# Varying a helical minibinder against a bacterial endonuclease domain

The binder covers a patch of strands, with neighbouring loops and helices, on an endonuclease domain-containing protein from Alphaproteobacteria. This surface mixes arginine and lysine with aromatic and aliphatic side chains.

Target sequence: MSEAIERARELRQAQTAAERKLWNVLRNRGVAGYKFRRQVPTGPYYADFLCVEAKLIIELDGSQHGTPEARSYDAQRTAFLESEGYYVIRFWNDHVLTNMDGAIRVIMDALGKQSDFRK

Starting 68-residue binder: MKFEELARLMEEFLEIARKLPGKAGREIAKAGHVLLQIFFDSFSDEDQDKYEGEYDDLSEEFYNIIRQ

Computed backbone of the complex, before any changes:
């Protein structure tokens, strides 16, 4: 009983830690001068991080190998966000916690691609 | 509208959301969260940068209720 509660708490803490760590990098125009927001209502969904200027959404995931239902829901969510003009990139929470520099490189590449589309 | 006025309005939404049980409170928080975004988007870039921290604090309060 207490193991299940502690495991759930540890998972929420990892998700919270990853979100906080990435936000500390993105806030105050910290990556290439782009303004990000977090926990943004976007249609019927919430975006973990959103840059309106670049039409870029960044999502943090705890597991990419979820159930078929979870993967179907994620696909529907992505399709909706893309239909609204957003480019969506995803990171594992663990990736952000252990390799922030790698995550930043992917984010900067995505921002560059979105800037080129605006030309 | 000034940011202080927006913040006061959002605190009222948060108060209502916290008093309501379960789903009703979450739905009020969702509405307030959307309104926060809409009004804040109308501010100049300078004001949005100036109040980013306060906006983020309010946004997180709504999100925490919504996720319950």

All structures and binding effects here are computed, not measured. Each round makes a change to the incumbent, the best design so far.

## Round 1: Q37→F

Q37→F, in binder helix 2, is predicted to strengthen binding. The glutamine rests on target P41, whereas phenylalanine lies against target R37, V40, L50 and V52. A large nonpolar ring probably suits this mostly hydrophobic patch better than an amide. The change is kept.

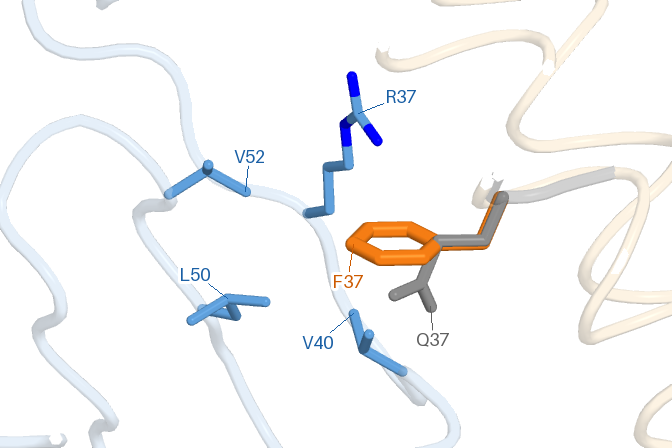
Q37→F beside target R37, V40, L50 and V52, with the old binder laid onto the new pose (old side chain gray, new orange, target residues blue). Only one of the repeated predictions is pictured each time, with dashes for its possible hydrogen bonds; the discussion ignores those that don't recur across predictions.

## Round 2: D56→Q

With D56→Q in helix 3, predicted affinity is much lower. The aspartate sits against target W23 and forms a salt bridge with target R38; neutral glutamine only grazes them. Hydrogen bonds from binder Q48 to target K35 and binder E52 to target N28 also disappear. The incumbent keeps D56.

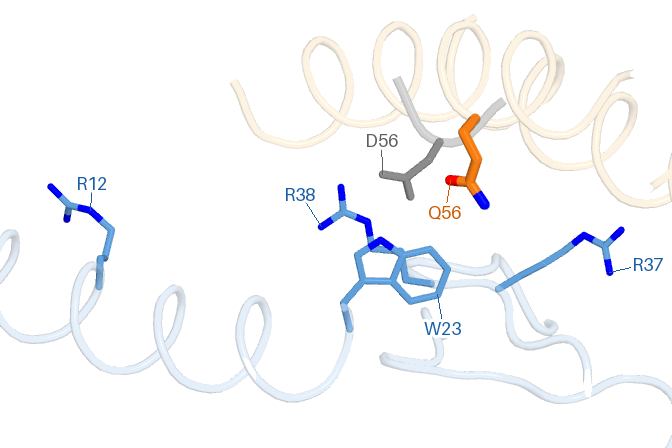
D56→Q with target R12, W23, R37 and R38.

## Round 3: I66→A

I66→A, near the end of helix 3, is predicted to strengthen binding greatly. Both side chains make only glancing contact with target Y46. Elsewhere, binder E52 replaces binder D41 as the salt-bridge partner of target R37, and binder H33 loses its hydrogen bond to Y46. These shifts do not clearly explain the gain. A66 joins F37 in the incumbent.

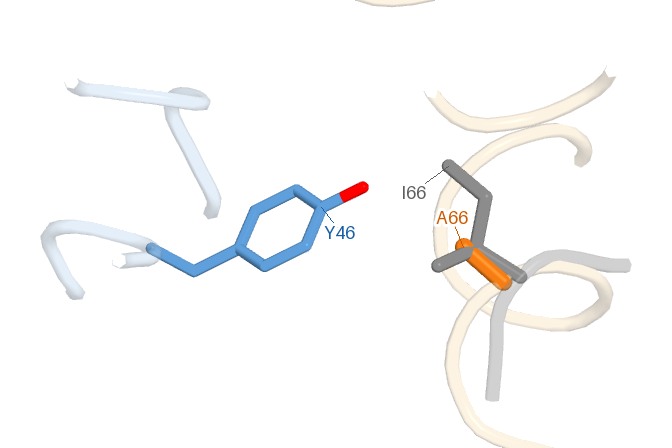
I66→A beside target Y46.

## Round 4: F37→L

Predicted affinity is lower with F37→L. In the incumbent, the ring touches target V40, L50 and V52, while leucine touches target R37 instead. Since glutamine also ranks below phenylalanine, the ring's reach may matter as well as its hydrophobicity. F37 stays.

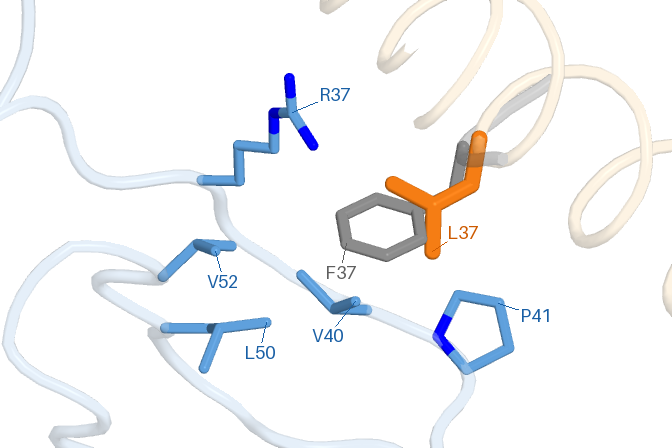
F37→L with target R37, V40, P41, L50 and V52.

## Round 5: Q48→I

Q48→I, in helix 3, is predicted to weaken binding sharply and is dropped. Glutamine hydrogen-bonds to target K35 and R37. Isoleucine still leans on K35, but its side chain cannot form those bonds, and the salt bridges from binder D45 and E52 to the same residues vanish. The amide appears to support a wider polar network.

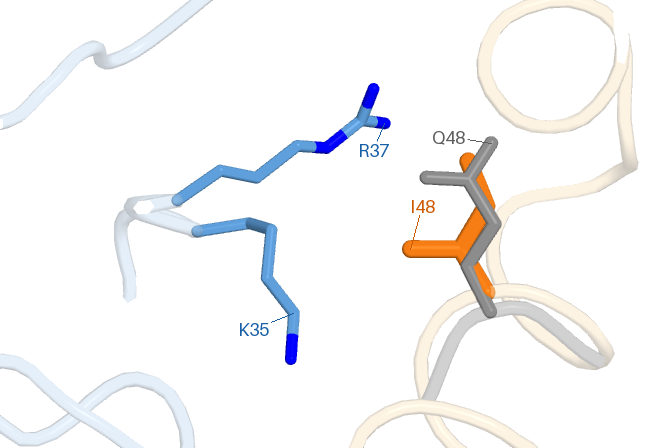
Q48→I with target K35 and R37.

## Round 6: Y63→R

Y63→R, in helix 3, gives far lower predicted affinity. Tyrosine lies against target Q39 and Y46. The arginine variant cannot be placed reliably on the target, so its contacts are unknown, though losing the ring's flat surface is a plausible cause. The incumbent stands.

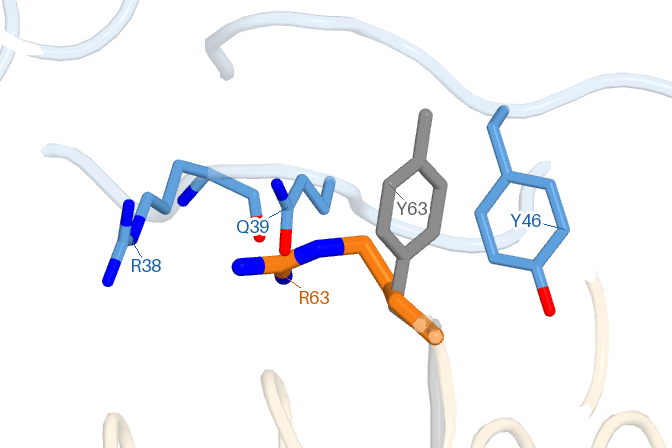
Y63→R laid onto the earlier design's pose, with target R38, Q39 and Y46.

## Round 7: E52→K

E52→K, in helix 3, is predicted to weaken binding severely and is set aside. Glutamate hydrogen-bonds to the backbone of target N28 and pairs with target R37. With lysine, no dependable complex emerges. Reversing a charge beside arginine could turn attraction into repulsion.

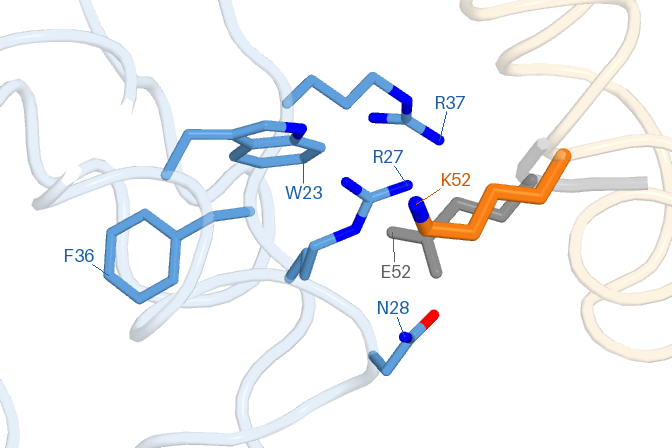
E52→K with target W23, R27, N28, F36 and R37.

## Round 8: D56→S

Predicted affinity falls steeply with D56→S. Serine scarcely reaches target W23 and loses the salt bridge to target R38. A small neutral side chain thus fares poorly, as the longer glutamine does, which points to the missing charge. D56 is retained.

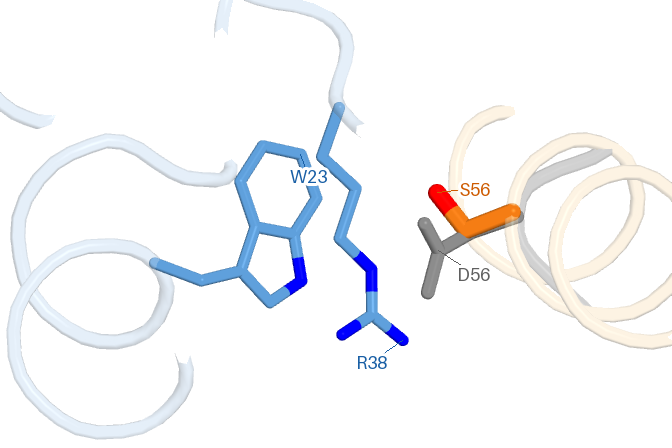
D56→S with target W23 and R38.

## Round 9: H33→L

H33→L, in helix 2, is predicted to weaken binding greatly. Leucine preserves the histidine's packing against target P41 and Y46 but loses its hydrogen bond to the backbone of target Q39. Some packing elsewhere also goes, including binder F37 against target V52. Nonpolar contact alone seems insufficient here, and H33 stays.

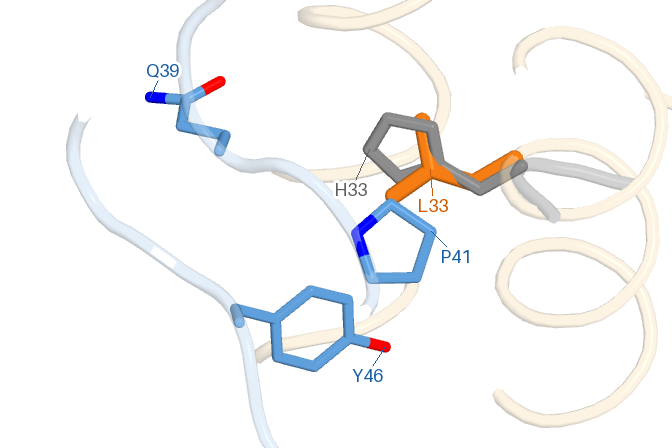
H33→L with target Q39, P41 and Y46.

## Round 10: D56→M

D56→M leaves predicted affinity far below the incumbent's and is discarded. Methionine lies along target R38, giving up both the salt bridge to it and the contact with target W23. Glutamine, serine and methionine differ in size and polarity, so their shared lack of a carboxylate is the simplest explanation.

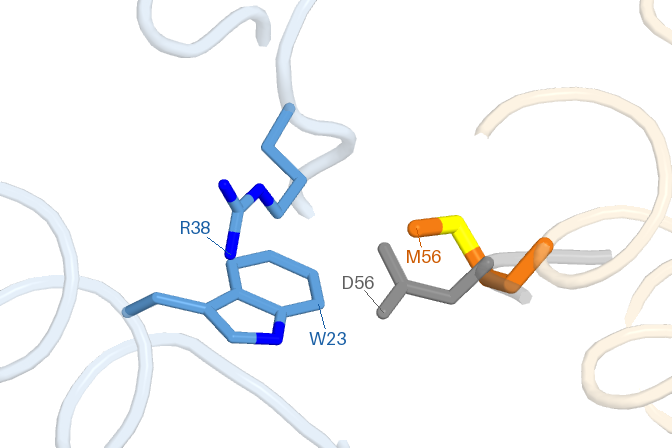
D56→M with target W23 and R38.

## Round 11: Y63→D

Binding is predicted to be much weaker with Y63→D. The change removes the ring that rests on target Q39 and Y46, and the variant's position on the target is uncertain. With both charges faring badly, this site probably favors aromatic packing. Y63 remains.

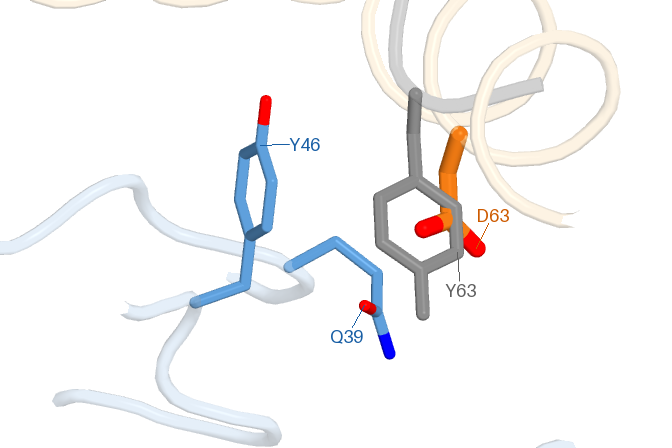
Y63→D with target Q39 and Y46.

## Round 12: E52→W

E52→W is predicted to weaken binding by a wide margin. Tryptophan spreads across target W23, K35, F36 and R37, but forfeits the glutamate's hydrogen bond to target N28 and its salt bridge with R37. Broader contact apparently cannot repay those polar interactions, and the incumbent is unchanged.

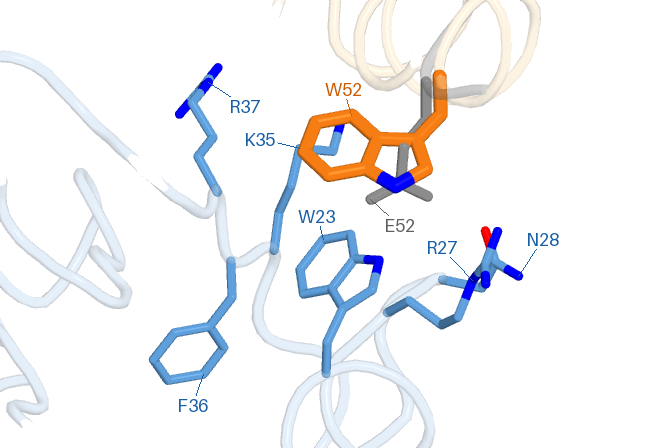
E52→W with target W23, R27, N28, K35, F36 and R37.

## Round 13: E52→L

With E52→L, predicted affinity is far lower. Leucine cannot reproduce the polar links to target N28 and R37, and no trustworthy binding arrangement is found. Basic, aromatic and aliphatic replacements all fall short, suggesting that the acidic group itself matters. E52 is kept.

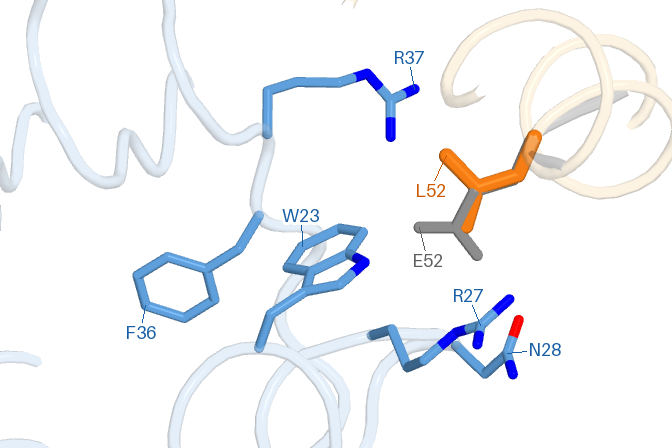
E52→L laid onto the earlier design's pose, with target W23, R27, N28, F36 and R37.

## Round 14: F40→K

F40→K, in helix 2, brings a large drop in predicted affinity. Phenylalanine rests against target R37, whereas lysine places a positive charge near that arginine, probably repelling it. Binder F37 also slips off target L50 and V52. The change is not carried forward.

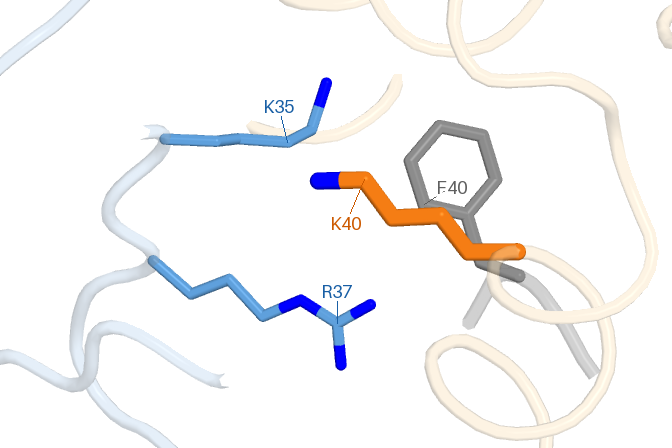
F40→K with target K35 and R37.

## Round 15: H33→W

Predicted affinity is much lower with H33→W, and the incumbent holds. Histidine fits against target P41 and Y46 while bonding to the backbone of target Q39; the tryptophan variant yields no reliable placement. Together with the leucine result, this suggests a need for a compact side chain that can hydrogen-bond.

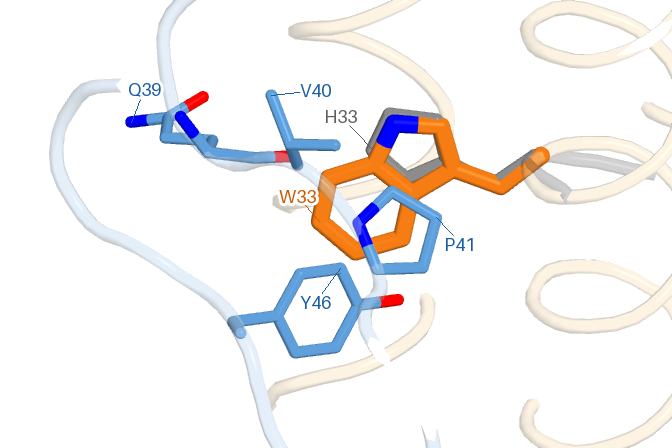
H33→W laid onto the earlier design's pose, with target Q39, V40, P41 and Y46.

## Round 16: I38→K

I38→K, in helix 2, is predicted to strengthen binding. Neither side chain makes a lasting contact with the target, so the contacts do not explain the result. K38 enters the incumbent.

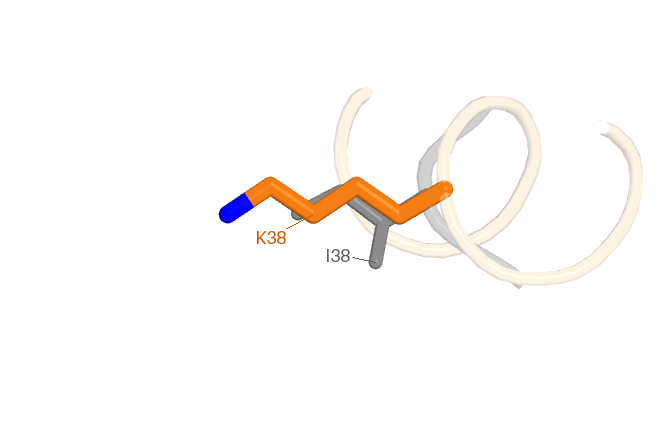
I38→K, with no target residue close enough to be drawn.

## The resulting design: Q37→F/I38→K/I66→A

The best design of the series carries Q37→F/I38→K/I66→A. Its predicted affinity is far higher than the starting binder's, and its interface is modelled with confidence.

Final sequence: MKFEELARLMEEFLEIARKLPGKAGREIAKAGHVLLFKFFDSFSDEDQDKYEGEYDDLSEEFYNIARQ

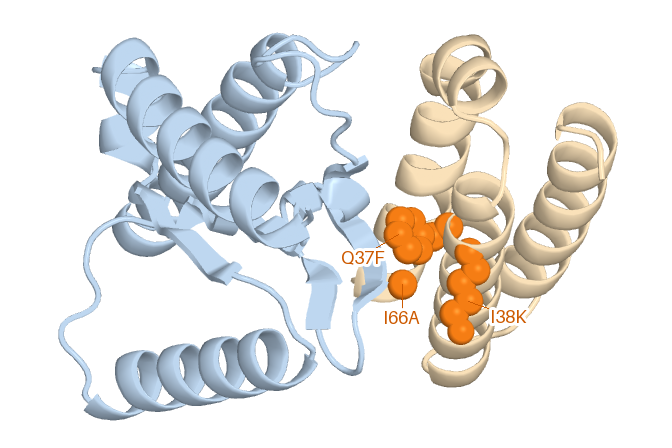
The whole final complex, with the target pale blue, the binder pale orange and the side chains of Q37→F/I38→K/I66→A as orange spheres.

## What this target wants from a binder

On binder helix 2, the predictions favor phenylalanine at 37, covering target V40, L50 and V52, and at 40, against target R37. At 33 they favor histidine, which combines packing with a hydrogen bond to the target backbone.

On helix 3, they favor polar partners for the target's basic residues: glutamine at 48 for K35 and R37, glutamate at 52 for R37 and the N28 backbone, and aspartate at 56 for R38. Tyrosine at 63 supplies a ring against target Q39 and Y46. Binder K38 and A66 are also preferred, without a clear structural reason.

The changes to avoid, by these predictions, are removing the acids at binder 52 and 56, trading the hydrogen bonds at 33 and 48 for hydrophobic bulk, shrinking the ring at 37, and putting lysine at 40 or a charge at 63.